Q: The target is an alpha/beta fold hydrolase from Microbacteriaceae.

Target sequence: MAVPHSPIPVVLVHGIRISSTMWRPLAGELERTRRVELVDLPGHGNRLDDRFTLDSAVDAVRDGIDRAGGRAVLVGHSLGGFTSMATISRHPERVAGFIGIGCSIRPRGLGVAFYLGVSRAMARNPQRAEKLSLKGFQLMLPPEVAAAMSAGGLAVQVMPDAVRGIAGVDPIGLLGSFRGPVRLVNGTRDPFRAEERRIARALDHARVISVPRKNHLSVLGETRLIASIVEDTAASLDREQVA

Starting minibinder: GSFFFKFFDPETQEKFKKEFKEILEELEKSDEEGDEEIIEKLKDLAAAFFIAFFKKQNGGEISPRLKKIIKEFMKEFVDLFTKEELKELLRLVL

This is the structural model for those sequences.
């Protein structure tokens, strides 16, 4: 039998206005078996001065993969999910597998216009929007996870650029040639699940995992479930590696 | 389209859509003096919508404390927007 390689690392990509810190509880579970790399997208966390575009966000994820050793499983929530899909399309050899949480839609049309309107109002009132975001996290999430969401600051000002950056992302188009495993993880009450069946039917290696009675944010409170999905996917890929 | 209402049965969807549409029509007609009353109605309706959402997510009634928190949250959320922004958002979802 060949000696196993080092476990495939995992790169975690945060959602809109948050930071790499949102993933601290999940990283704590995954670090028991493998390297975990946390990414700050442009305009977020430790990168507040960097301009967000889809291209610069892909570059940030690529750089995170390279810091982790050049090939990784990507886990992305919402904005981070769409960014990860674009990263896969641009750098397919860097990505071994993908877990997308709350990103099973095509951001377009009136939905984008609505979210852009909300994002602009929040960016105009950043202190109030930060306070409301914190209240929302505390309402919907266990205390440890809610604290992690805000620990790296809340990047309200970048939200309009982030929404514009992912407008027109097409999951089927971006993932169509990807041959690694895809797991679409969605709370059953998350509107961002709306196209999960259509996406999974179009992609041979995609599966939907439904999380009962969770919404776009409260799904993130299922730390152990998410960790098990990520570990199962990564461990399966470890077995496919031959030294 | 109407993706914000799809969590509910068709009768409930139509009821909320009608109520939000009536508020939009009032905002379109009002001058500045009438706006406060109409925006308070919007805050109440948005809170009722979100309370209904939490009840569906919970599978039943929610505590009076949680209802109060939701009402305060929605009041503060609506206050982020100008009148023109509220009209634009309502036009987008209706």
């Amino acid at each position: 039998m060949a000696v196993p390689h080092s476990p495939i690392p995992v790169v975690l990509v945060h959602g809109i206005r948050i930071s790499s810190t949102m993933w601290r509880p999940l990283a704590g579970e995954l670090e028991r078996t493998r390297r975990v790399e946390l990414v700050d997208l442009p305009g977020h966390g430790n990168r507040l001065d960097d301009r967000f575009t889809l291209d610069s966000a892909v570059d940030a994820v690529r750089d995170g993969i390279d810091r982790a050793g050049g090939r990784a499983v990507l886990v992305g929530h919402s904005l981070g999910g769409f960014t990860s899909m674009a990263t896969i399309s641009r750098h397919p050899e860097r990505v071994a597998g993908f877990i997308g949480i709350g990103c099973s839609i095509r951001p377009r049309g009136l939905g984008v216009a609505f979210y852009l309107g909300v994002s602009r109002a929040m960016a105009r009132n950043p202190q109030r929007a930060e306070k409301l975001s914190l209240k929302g996290f505390q309402l919907m999430l266990p205390p440890e996870v809610a604290a992690a969401m805000s620990a790296g600051g809340l990047a309200v000002q970048v939200m309009p650029d982030a929404v514009r950056g992912i407008a027109g992302v097409d999951p089927i188009g971006l993932l169509g040639s990807f041959r690694g495993p895809v797991r679409l993880v969605n709370g059953t009450r998350d509107p961002f699940r709306a196209e999960e069946r259509r996406i999974a039917r179009a992609l041979d290696h995609a599966r939907v995992i439904s999380v009962p009675r969770k919404n776009h944010l409260s799904v993130l409170g299922e730390t152990r479930l998410i960790a098990s999905i990520v570990e199962d996917t990564a461990a399966s890929l470890d077995r496919e590696q031959v030294a | 389209g109407s993706f914000f209402f799809k969590f509910f049965d068709p009768e409930t969807q139509e009821k909320f859509k009608k109520e939000f549409k009536e508020i939009l029509e009032e905002l379109e007609k009002s001058d500045e003096e009438g706006d406060e009353e109409i925006i308070e109605k919007l805050k109440d309706l948005a809170a009722a919508f979100f309370i209904a959402f939490f009840k569906k997510q919970n599978g039943g009634e929610i505590s009076p404390r949680l209802k109060k928190i939701i009402k305060e949250f929605m009041k503060e959320f609506v206050d982020l927007f100008t009148k023109e922004e509220l009209k634009e958002l309502l036009r987008l979802v209706l």

A: The structures and outcomes discussed here are a model's predictions, plausible but unverified by measurement.

Q: The binder's E85, in helix 5, forms a salt bridge with target R124. What does E85V do?

A: It is predicted to be severely damaging, leaving no reliable bound arrangement. Valine cannot pair with arginine, so the bridge probably helps anchor the binder.

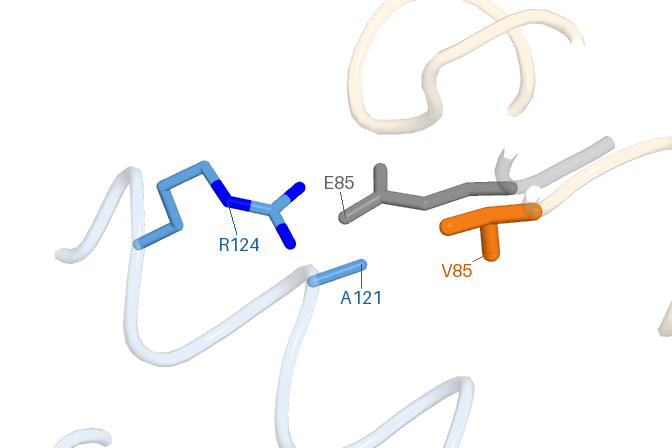
E85V beside target A121 and R124, with the old side chain gray, the new one orange and target residues blue. These views use one predicted model apiece and draw its polar contacts as dashes; some don't hold up in repeat predictions, and the text doesn't count them.

Q: What about E19K, in binder helix 2, where the glutamate has no stable target contact?

A: The change is predicted to be tolerated, with no gain. Lysine also stays clear of the target, which may explain why reversing the charge matters little.

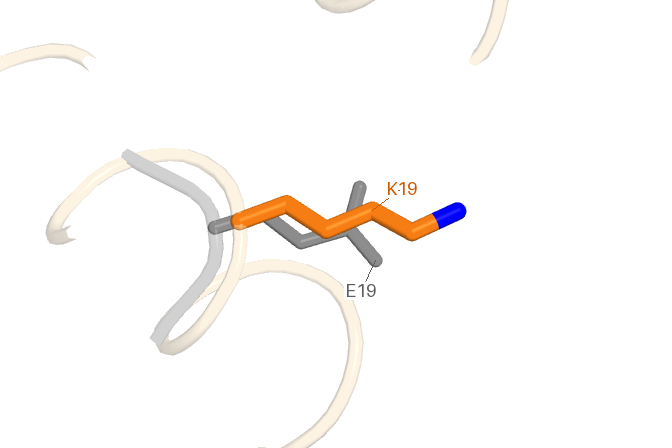
E19K, with no target residue close enough to draw.

Q: T12, in the same helix, also lacks a lasting contact. How does T12S fare?

A: It comes out neutral. Serine only drops a methyl group and remains off the interface.

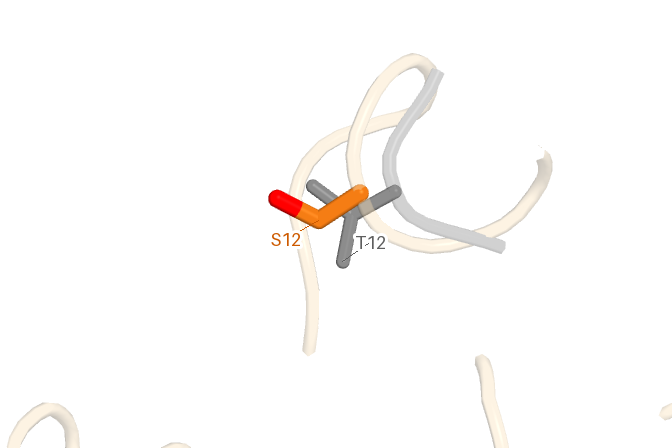
T12S, with no target residue in range.

Q: I69, in binder helix 4, grazes target L139. What happens with I69G?

A: This is predicted to be advantageous, and the candidate becomes the baseline. Glycine still only grazes L139, so the contacts don't explain the gain.

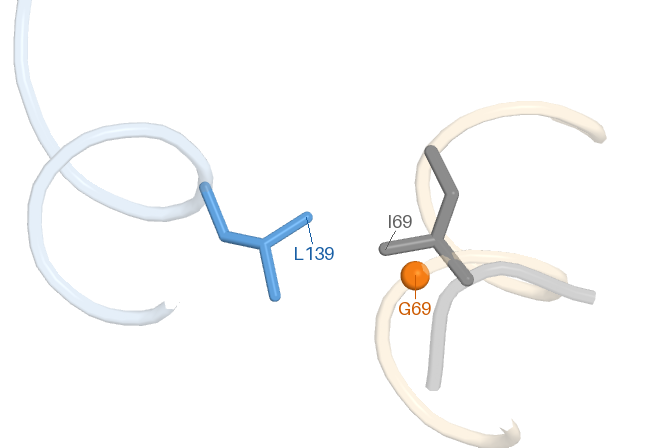
I69G beside target L139.

Q: D79, further along helix 4, brushes target R128. And D79E?

A: The candidate is predicted to match the baseline, which stays. The longer glutamate forms a salt bridge with R128, but such a pair may gain little if water competes for both charges.

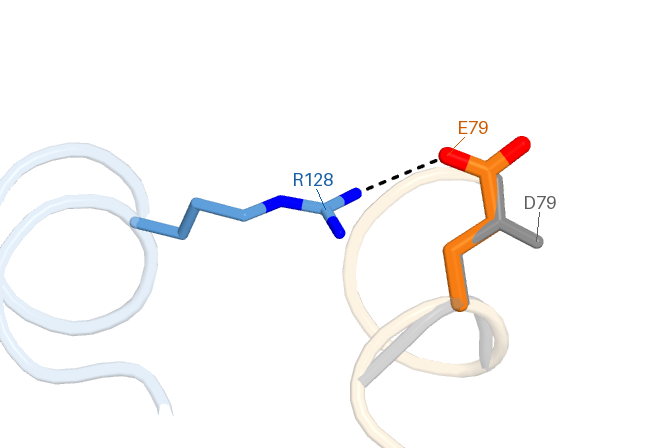
D79E beside target R128.

Q: Binder L66, in helix 4, lightly touches target L139 and M140, while loop residue T82 skims target R124. What comes of L66V+T82D?

A: The pair is predicted to be damaging. Valine keeps only a faint contact with L139, and aspartate still just skims R124. A shorter side chain may cover the hydrophobic patch less well, though either change could be responsible.

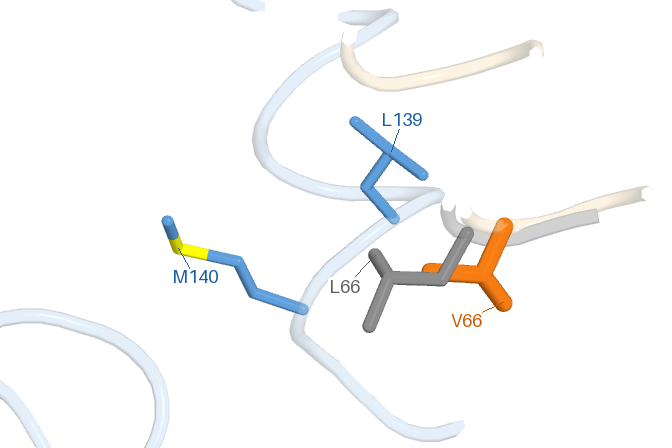
L66V beside target L139 and M140.

Q: E37K+L66F alters that same leucine near target L139 and M140, plus a helix 3 glutamate without steady target contact. What is the result?

A: Together they are predicted to be advantageous, and both join I69G in the baseline. F66 packs against L139 and M140, while K37 stays off the target. Elsewhere, binder F3 meets target G111, binder F53 gains a backbone hydrogen bond to target R189, and binder Q57 hydrogen-bonds to target N215. The ring plausibly fills the hydrophobic patch better, but neither change appears alone.

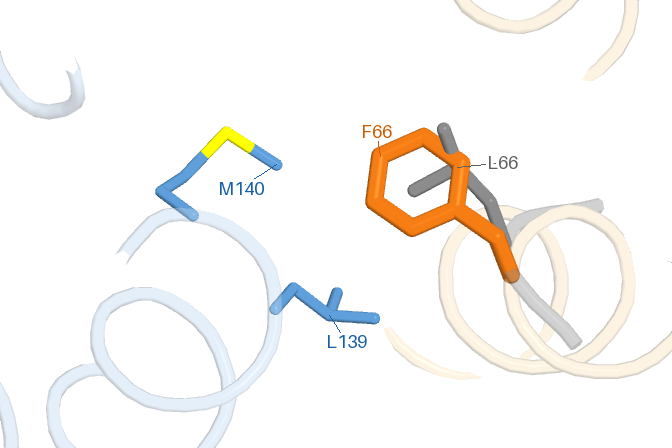
L66F beside target L139 and M140.

Q: In binder helix 4, D79 brushes target R128, while L80 rests on target L132 and hydrogen-bonds through its backbone to R124 and N125. How does D79E+L80I do?

A: It is predicted to be tolerated, without improving on the baseline. E79 makes a salt bridge and a backbone hydrogen bond with R128. I80 keeps its backbone bonds but packs against target A121 instead of L132. Binder L89 gains target G117 and binder E76 loses L132, so gains and losses may cancel.

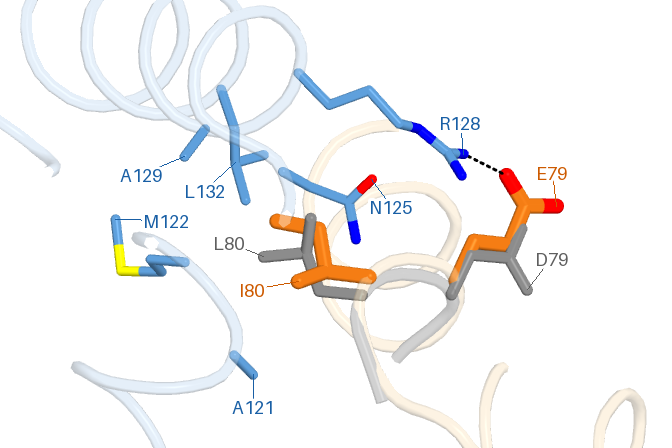
D79E+L80I among target A121, M122, N125, R128, A129 and L132.

Q: And L80I alone, replacing the leucine that contacts target R124, N125 and L132?

A: The prediction is essentially unchanged. Isoleucine again shifts to A121, this time keeping only the backbone bond to N125. Either hydrophobic shape seems to fit.

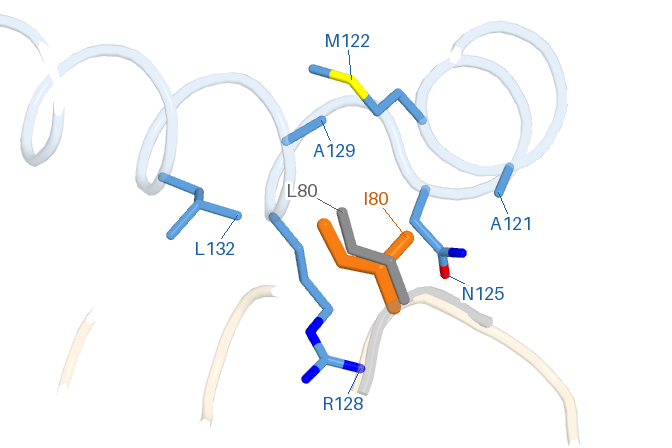
L80I among target A121, M122, N125, R128, A129 and L132.

Q: What if that leucine changes along with binder A48, a helix 3 residue off the interface, in A48S+L80I?

A: This too is predicted to be neutral. S48 makes no steady target contact, I80 behaves as it does alone, and binder D79 gains a backbone hydrogen bond to target R128. The serine apparently disturbs little.

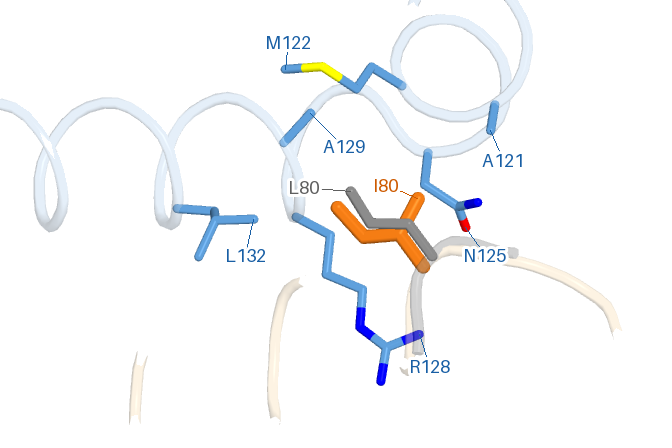
L80I near target A121, M122, N125, R128, A129 and L132.

Q: G1, at the binder's tip, has no regular target contact. What does G1S bring?

A: No appreciable difference is predicted. Serine settles against target L110, but a small contact at a probably mobile chain end may be worth little.

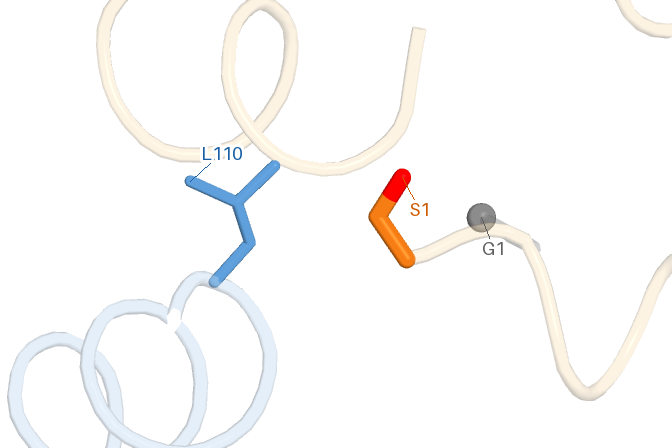
G1S beside target L110, with the old binder overlaid on the new pose.

Q: Binder F73, in helix 4, lies against target L132 and G136, and L80 contacts target R124, N125 and L132. What about F73Y+L80E?

A: The prediction here is damaging. Tyrosine keeps the ring's contacts. E80 packs against L132 and R128 and forms a salt bridge with the latter, but loses its backbone bonds. In helix 1, binder F3 loses target G111, and F7 loses target D190 and P191. Position 80 may prefer a hydrophobic side chain, although the tyrosine could share the blame.

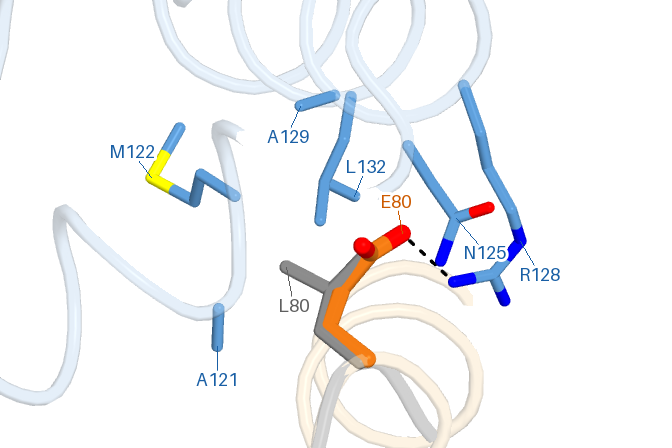
L80E among target A121, M122, N125, R128, A129 and L132.

Q: Binder D79 still only brushes target R128. How does D79E fare on the present baseline?

A: Once more it is predicted to be tolerated, with no benefit. The salt bridge returns, suggesting that this pairing is optional.

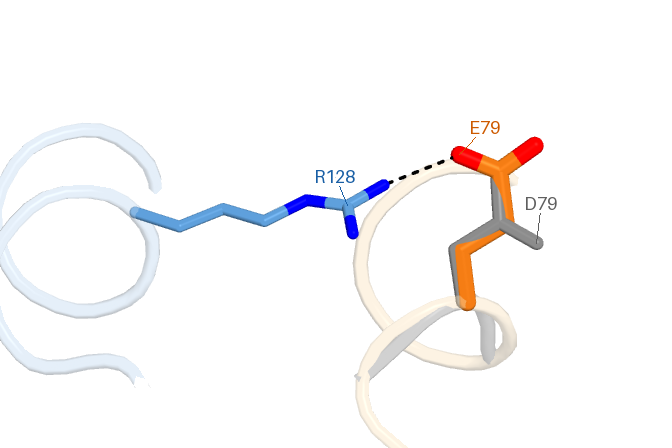
D79E next to target R128.

Q: Binder F53, in helix 3, leans on target R189 and makes a backbone hydrogen bond to it. What does F53Y change?

A: The candidate is predicted to stay level with the baseline. Tyrosine keeps the packing and hydrogen-bonds to R189's backbone. Binder Q57 gains packing against target N215, while binder F3 loses target G111. Either ring appears to suit the arginine.

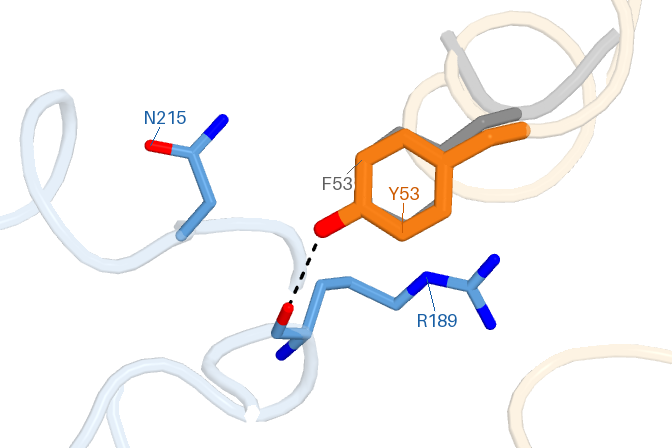
F53Y beside target R189 and N215.

Q: Neither E25, in binder helix 2, nor I39, in helix 3, holds a target contact. What about E25D+I39V?

A: A neutral outcome is predicted. Both replacements stay off the interface and keep their chemical character, which probably limits their effect.

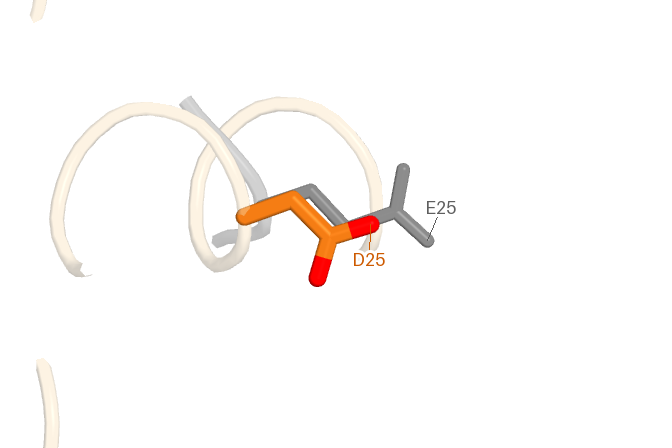
E25D, with no target residue near enough to show.

Q: Binder F3, in helix 1, nestles against target G111, F114 and P191, and L89, in helix 5, against F114 and V118. How does F3N+L89F turn out?

A: It is predicted to be heavily damaging. F89 keeps the leucine's partners and adds target G117, but N3 has no stable target contact. Binder F7 loses target D190 and P191, and F53 loses its backbone bond to R189. Replacing the ring with a small polar group may unseat helix 1, though crowding from F89 cannot be excluded.

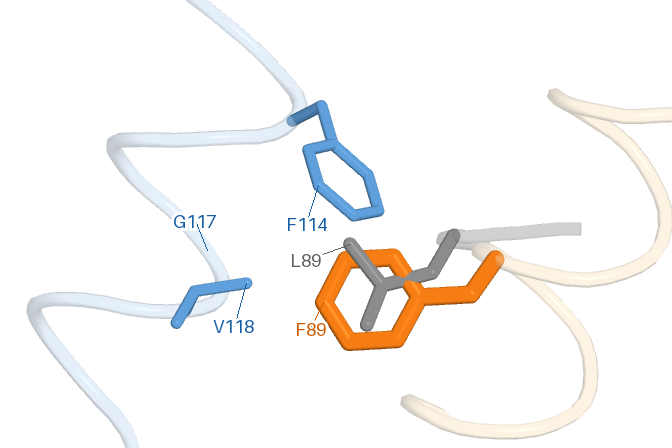
L89F beside target F114, G117 and V118.

Q: Binder I70, in helix 4, makes only glancing contact with target L139. What does I70E do?

A: Severe damage is predicted. Glutamate still grazes L139, but contacts shift elsewhere. Binder F4, F73 and L80 gain target F114, L139 and R128, respectively, while F3 loses G111, F7 loses D190, and F53 loses its backbone bond to R189. Isoleucine may support the binder's own hydrophobic packing, which a charge would disrupt.

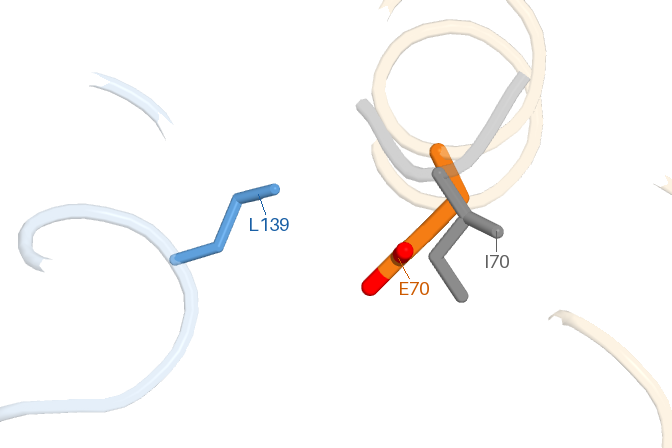
I70E beside target L139.

Q: Which design is best overall?

A: The baseline carrying E37K+L66F+I69G, which is predicted to improve on the start and has a confidently modelled interface.

Its sequence: GSFFFKFFDPETQEKFKKEFKEILEELEKSDEEGDEKIIEKLKDLAAAFFIAFFKKQNGGEISPRFKKGIKEFMKEFVDLFTKEELKELLRLVL

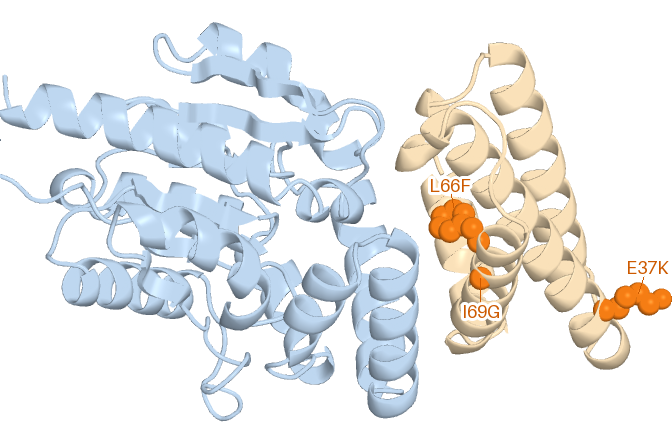
The final complex, with the target pale blue, the binder pale orange and side chains differing from the start as orange spheres.

Q: What does this target want from a binder?

A: The predictions favor broad hydrophobic coverage. Binder F3, L89, L92 and V93 gather around target F114, while F77 and F81 cover V118, F73 covers L132, and F54 and F66 cover the L139 and M140 patch. Binder F4 and F7 meet target P191, and either phenylalanine or tyrosine at binder position 53 suits target R189. Leucine or isoleucine serves at position 80. Glycine is favored over isoleucine at 69, for unclear reasons.

Among polar contacts, the predictions favor keeping binder E85 paired with target R124. Binder E76 also pairs with target K135, and Q57 hydrogen-bonds to N215, though neither is varied. An extra salt bridge to R128 brings no predicted gain.

The predictions argue most clearly against removing the charge at binder position 85 or introducing one at 70. Less certainly, since these changes come in pairs, they disfavor a small polar residue at 3, a shorter side chain at 66 and an acidic one at 80.